Engineer: The target is a transcriptional regulatory protein from unclassified Paracoccaceae: MKRILNRKSLSEQVAEALGEDIRDGRLKLGQMLSENQIATDLGVSRTPVREAFSHLEFQGLLVTKPQSGTFVFSPSQEDIKEIFEIRSCLELQGLQSSLKASEKTFSVALHSICEEMDSAFNAGDEDKYAKLDHRFHESFVLFSGNRLLASVYNPISLKLRALANNNLLIKMLDEVSHSEHLQIAQNFGHKQFFEVKTLMTQHLARFEGVLDQYQMSDPI

The starting minibinder is: DDDDDDDDDDEDLAAALARLIQIVLSGDGDDDEIAPAIDQLENSSNPDVRQLGREARRVLRDSDDNSADRRFDILEIVIDKFRRAD

Computed backbone of the complex, before any changes:
Amino acid sequence: MKRILNRKSLSEQVAEALGEDIRDGRLKLGQMLSENQIATDLGVSRTPVREAFSHLEFQGLLVTKPQSGTFVFSPSQEDIKEIFEIRSCLELQGLQSSLKASEKTFSVALHSICEEMDSAFNAGDEDKYAKLDHRFHESFVLFSGNRLLASVYNPISLKLRALANNNLLIKMLDEVSHSEHLQIAQNFGHKQFFEVKTLMTQHLARFEGVLDQYQMSDPI
Amino acid sequence: DDDDDDDDDDEDLAAALARLIQIVLSGDGDDDEIAPAIDQLENSSNPDVRQLGREARRVLRDSDDNSADRRFDILEIVIDKFRRAD
Repeated sequence: MKRILNRKSLSEQVAEALGEDIRDGRLKLGQMLSENQIATDLGVSRTPVREAFSHLEFQGLLVTKPQSGTFVFSPSQEDIKEIFEIRSCLELQGLQSSLKASEKTFSVALHSICEEMDSAFNAGDEDKYAKLDHRFHESFVLFSGNRLLASVYNPISLKLRALANNNLLIKMLDEVSHSEHLQIAQNFGHKQFFEVKTLMTQHLARFEGVLDQYQMSDPI
Repeated sequence: DDDDDDDDDDEDLAAALARLIQIVLSGDGDDDEIAPAIDQLENSSNPDVRQLGREARRVLRDSDDNSADRRFDILEIVIDKFRRAD
């Protein structure tokens, strides 16, 4: 029997729309949200909006502050360090798994991504480079052959993209970081996997010192 | 750097597999790049590349609710072709 009508509940659709707005920076980190206003804007009742808020709060994308309301997450420096720590754990596991699941195919993917990154870097195209940076990191999870790893990574990826789109990740056209991307792909292609792990670990850890520079862009 | 040992692939097929990898890496967010890439595969003079393009389009059409599974399904096609080509 075919099911032609809505395959997702209305609350799931609202949660996805809000999550995309958070990811893309249309809803700013720390922004207050109103159930009534969102229901009006989307042309739905409050019930699916309230359910969507609960779902997003469980994922850590919304925070309800008693007596104050519901807000888009606004991570502290410590929260950001925790996000990157988990990101590193998942991406390094993805690297290890890719060696058995897709070594040759992943080598092709890394070189393809890095060719585009080099072109965007040389053109000074920050927006394109930022999108390619996310593709580079996500590829370690996609080529892991582990669908559960990918599903766990997805909310982390959403938070990382939201941080980038709120200017909390600076110097996307950083020459050191770009050189690291190219070296990782090159060493992977030459089957120097110990060096790849070392380079990835150093690359992932380097951002911790940079995040303090974006404290000044927080809402006043 | 010596890559001679592992290269027995048809250049057309290798380029097509690289295009599918780009489609997978793009995810669901850019129809302006995905559709033209699949069109190019389906219009290739190489029958193996045309078949690859048809398989990719079928997966994109059939997987409306789960973009992660769709991306993994396309990747499995690519990985299988690399193994069989070698």

All structures and binding outcomes here are computed predictions, not measurements.

What does F72H+L75I do?

Analyst: It is predicted to bind worse, so the starting design remains the incumbent. In binder helix 4, Phe72 rests against target Leu142, Arg147 and Ala150, and Leu75 against target Leu142 and Phe143. The mutant cannot be placed reliably, and neither substitution can be blamed alone.

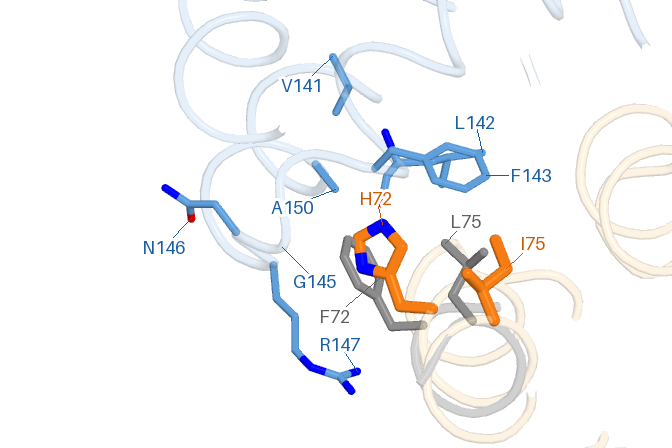
F72H+L75I overlaid on the earlier pose near target Leu142, Phe143 and Arg147, with old side chains gray, new ones orange and target residues blue. Each close-up shows one of several predicted models, with close polar atoms joined by dashes; the description keeps to bonds found in a majority of the models.

Engineer: And R61D+A68M?

Analyst: The modelled interface improves greatly, making this the incumbent. Binder position 61, in helix 3, has no lasting target contact either way. In helix 4, Met68 reaches target Ala150, which alanine does not. Added nonpolar contact is a plausible cause, though the substitutions are not separated.

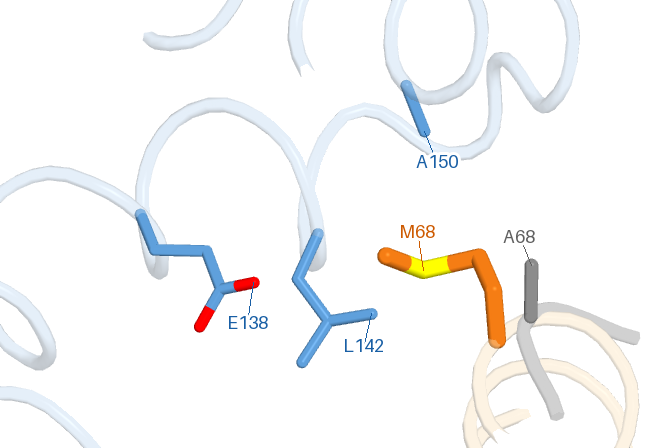
A68M beside target Glu138, Leu142 and Ala150.

Engineer: How does D28A+F72I fare?

Analyst: It scores below the incumbent. Binder loop residue 28 trades a salt bridge with target Arg161 for a backbone hydrogen bond to target Arg23. Binder Phe72 spans target Leu142, Gly145, Asn146, Arg147 and Ala150, whereas isoleucine keeps only Arg147. Either loss could matter.

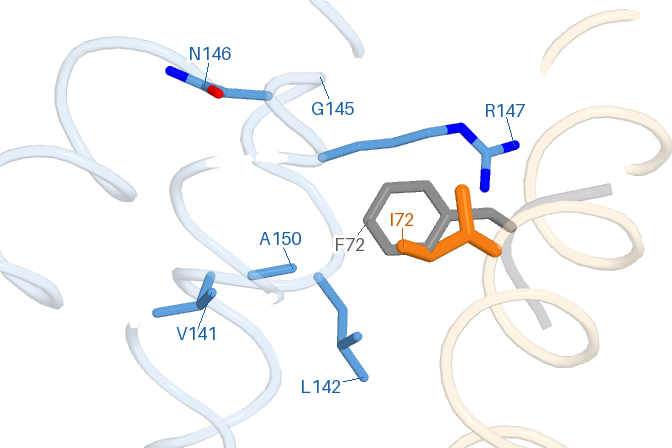
F72I near target Leu142, Arg147 and Ala150.

Engineer: What about V24L+L25F?

Analyst: This is predicted to bind far worse. In binder helix 1, position 24 loses its faint contact with target Leu142. Binder Phe25 keeps target Ile113 and Phe143, leaves Ala109, and adds Arg135, Ser139 and Leu142. Binder Gln22 and Arg71 lose contacts, so the extra bulk may disturb the surrounding fit.

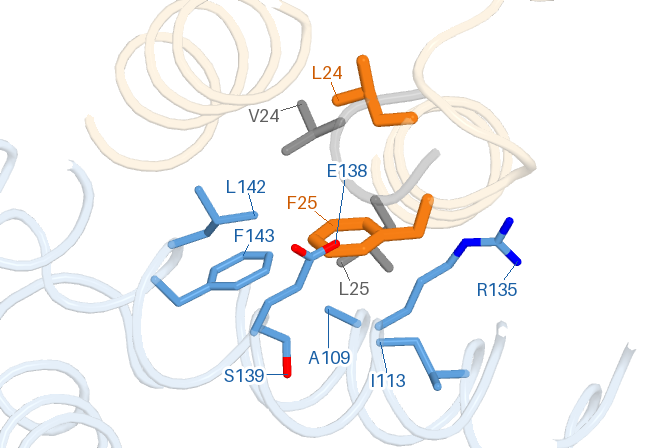
V24L+L25F among target Ala109, Ile113, Leu142 and Phe143.

Engineer: What happens with F72E?

Analyst: It is predicted to be severely damaging, and no dependable bound arrangement emerges. Although target Arg147 offers a nearby positive charge, glutamate probably cannot replace the broad ring lying across target Leu142 and Ala150, and burying its charge would be costly.

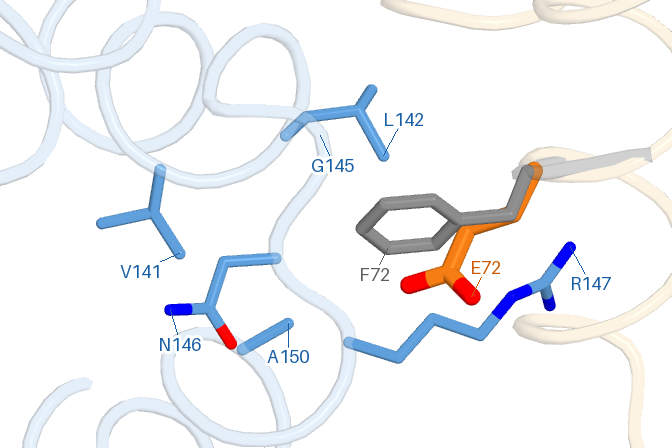
F72E overlaid on the earlier pose near target Leu142, Arg147 and Ala150.

Engineer: And A18L+I21S?

Analyst: The modelled interface deteriorates. In binder helix 1, Leu18 meets target Val108 more fully than alanine does, but Ser21 gives up isoleucine's contacts with target Thr105, Val108 and Ala109 and merely grazes Phe143. The binder shifts, and its Asp69 loses a salt bridge to target Arg147. These losses may outweigh the gain.

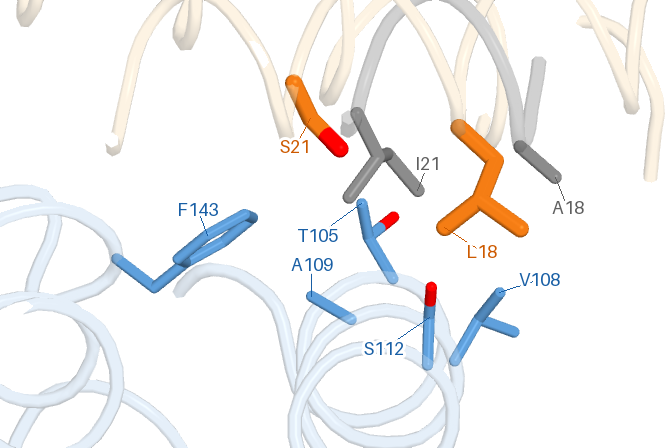
A18L+I21S beside target Thr105, Val108, Ala109 and Phe143.

Engineer: What does E76Q give?

Analyst: It is predicted to boost binding and becomes the incumbent. In binder helix 4, Glu76 forms a salt bridge with target Arg147, while neutral glutamine only brushes target Gly145. The binder moves, bringing its Asp28 against target Arg23 and drawing its Ile21 off target Thr105, Val108 and Ala109. These contacts do not readily explain the gain.

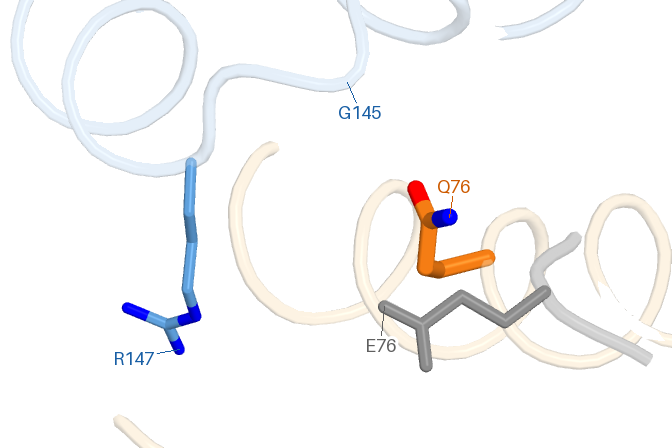
E76Q near target Gly145 and Arg147.

Engineer: How about D69N+L75I?

Analyst: The pair scores above the incumbent and replaces it. In binder helix 4, Asn69 gives up the salt bridge to target Arg147 but keeps a hydrogen bond to target Ser151 and adds one to its backbone. An amide can donate hydrogen bonds as aspartate cannot, which may help. Binder Ile75 retains leucine's target partners, Leu142 and Phe143. Neither substitution earns sole credit.

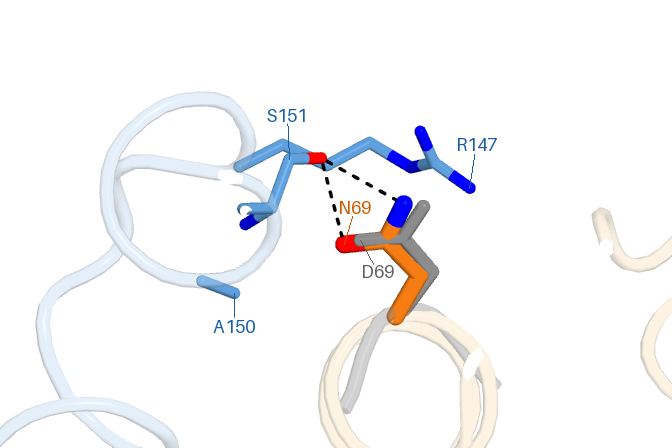
D69N beside target Arg147, Ala150 and Ser151.

Engineer: And M68Y?

Analyst: It is predicted to diminish binding sharply. Binder Met68 now nestles among target Glu138, Val141, Leu142, Ala150, Tyr153 and Asn154. Tyrosine touches the same residues but loses the backbone hydrogen bond to target Asn154. A flexible chain seems to suit this site better than a rigid, hydroxyl-tipped ring.

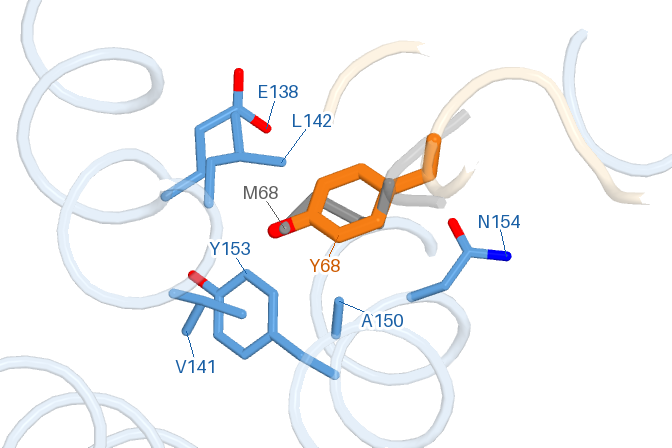
M68Y among target Leu142, Ala150, Tyr153 and Asn154.

Engineer: What does N66S do?

Analyst: Predicted binding is essentially unchanged, and the incumbent stays. This binder loop residue lies against target Asn154 as either asparagine or serine, suggesting that the amide is dispensable.

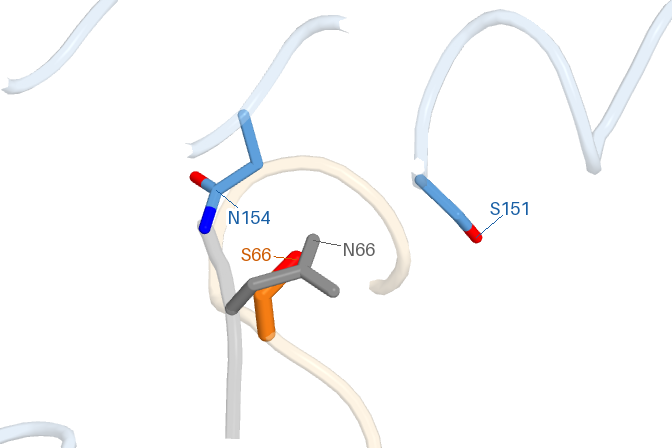
N66S near target Ser151 and Asn154.

Engineer: How does I21R+F72H compare?

Analyst: It is predicted to be tolerated, roughly matching the incumbent without replacing it. Binder Arg21 leans on target Phe143, which isoleucine only skims. Binder His72 keeps phenylalanine's partners and hydrogen bonds to the backbone of target Gly145 and Asn146. Contacts lost by binder Asn69 and Ile75 may offset those gains.

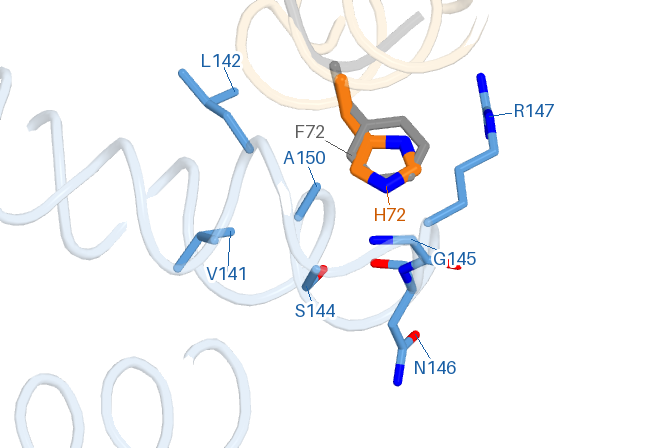
F72H beside target Gly145, Asn146 and Arg147.

Engineer: What about S26Y+S63E?

Analyst: This mutant is predicted to be advantageous and takes over as the incumbent. In binder helix 1, Tyr26 keeps serine's backbone hydrogen bond to target Arg135, settles against target Ile113, Glu116 and Leu132, and hydrogen bonds to target Ser112 and the backbone there and at Ile113. Binder loop residue 63 goes from grazing target Lys8 to contacting Asn6 and Arg7. The longer reach of either side chain could contribute.

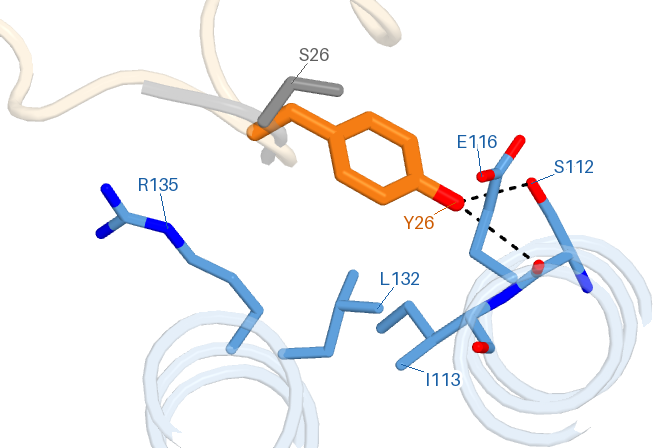
S26Y among target Ser112, Ile113, Glu116, Leu132 and Arg135.

Engineer: And L60M?

Analyst: It scores about level with the incumbent and is not kept. Neither side chain at this binder helix 3 position engages the target consistently, which fits the neutral result.

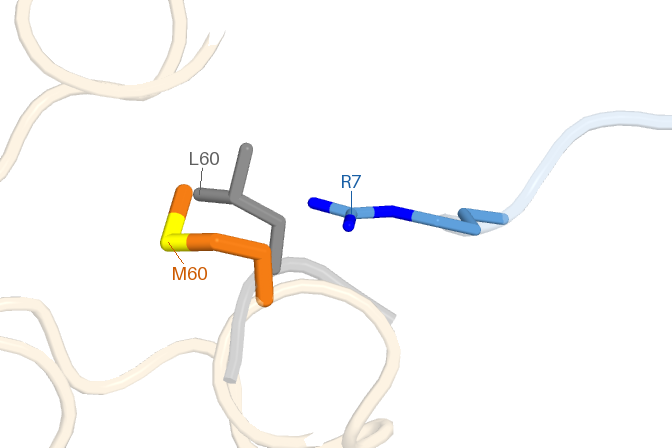
L60M with target Arg7.

Engineer: What happens with I21R+A35D?

Analyst: It is predicted to bind worse. Binder position 21 touches target Phe143 either way, and position 35, in helix 2, has no stable target contact. Binder Ile75 loses target Leu142, as in the other Arg21 mutant. Aspartate might also weaken helix 2, but the cause is unresolved.

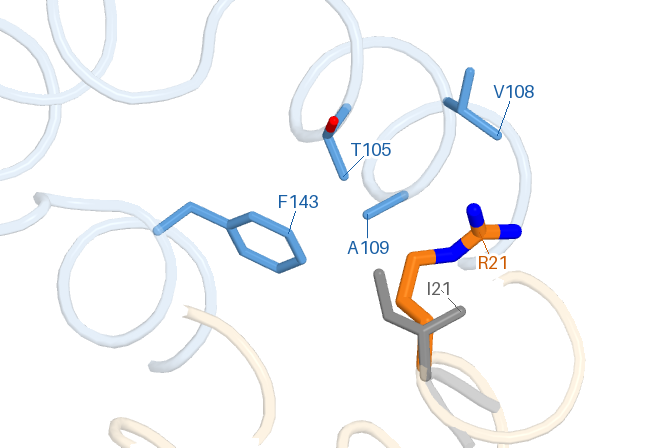
I21R near target Thr105, Val108, Ala109 and Phe143.

Engineer: How does R57M+F72H fare?

Analyst: The modelled interface deteriorates. Binder position 57, in helix 3, makes no persistent target contact before or after. Binder His72 again bonds to the backbone of target Gly145 and Asn146, but binder Tyr26 loses its hydrogen bond to target Ile113, and binder Asp28 its salt bridge to target Arg23. Either substitution could be responsible.

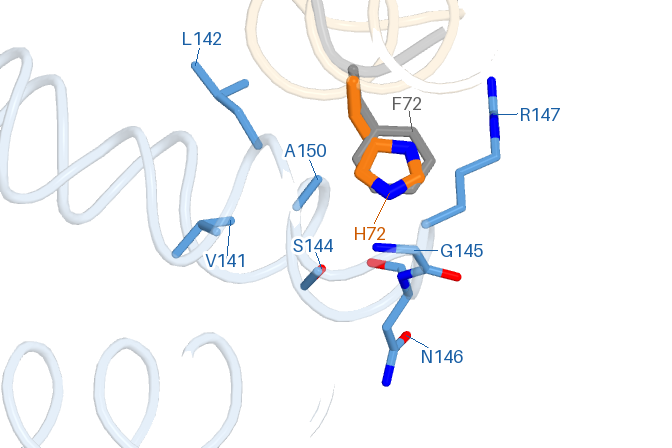
F72H near target Leu142, Gly145, Asn146 and Arg147.

Engineer: Which design leads overall?

Analyst: The one carrying S26Y+R61D+S63E+A68M+D69N+L75I+E76Q, which is predicted to bind far better than the start, with a confidently modelled interface: DDDDDDDDDDEDLAAALARLIQIVLYGDGDDDEIAPAIDQLENSSNPDVRQLGREARRVLDDEDDNSMNRRFDIIQIVIDKFRRAD

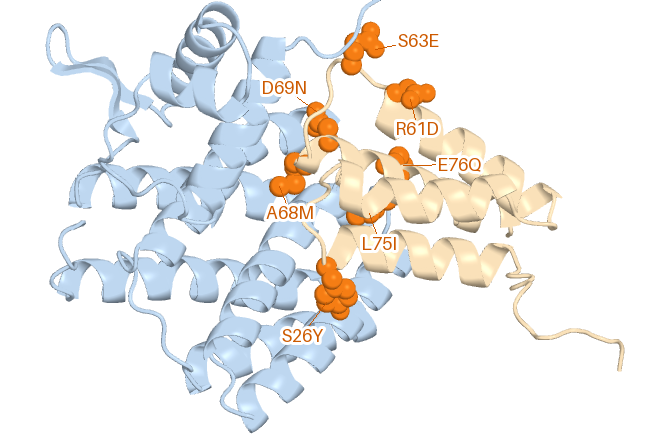
The final complex, with the target pale blue, the binder pale orange and side chains that differ from the start as orange spheres.

Engineer: What does this target want from a binder?

Analyst: The predictions favor nonpolar coverage of target Leu142, Phe143 and Ala150 by binder helix 4, with flexible methionine at 68, a flat ring at 72 and an aliphatic side chain at 75. Phenylalanine is the safer ring, since mutants carrying histidine at best break even. On binder helix 1, they favor Ile21 and Leu25 against target Phe143, and Tyr26 combining packing with hydrogen bonds around target Ile113.

Around that core, they favor neutral amides at binder 76 and, less certainly, 69, while binder Asp28 pairs with target arginines. They argue against glutamate at binder 72 and tyrosine at 68. On the weaker evidence of paired substitutions, they also discourage isoleucine at 72, serine at 21 and extra bulk at 24 and 25.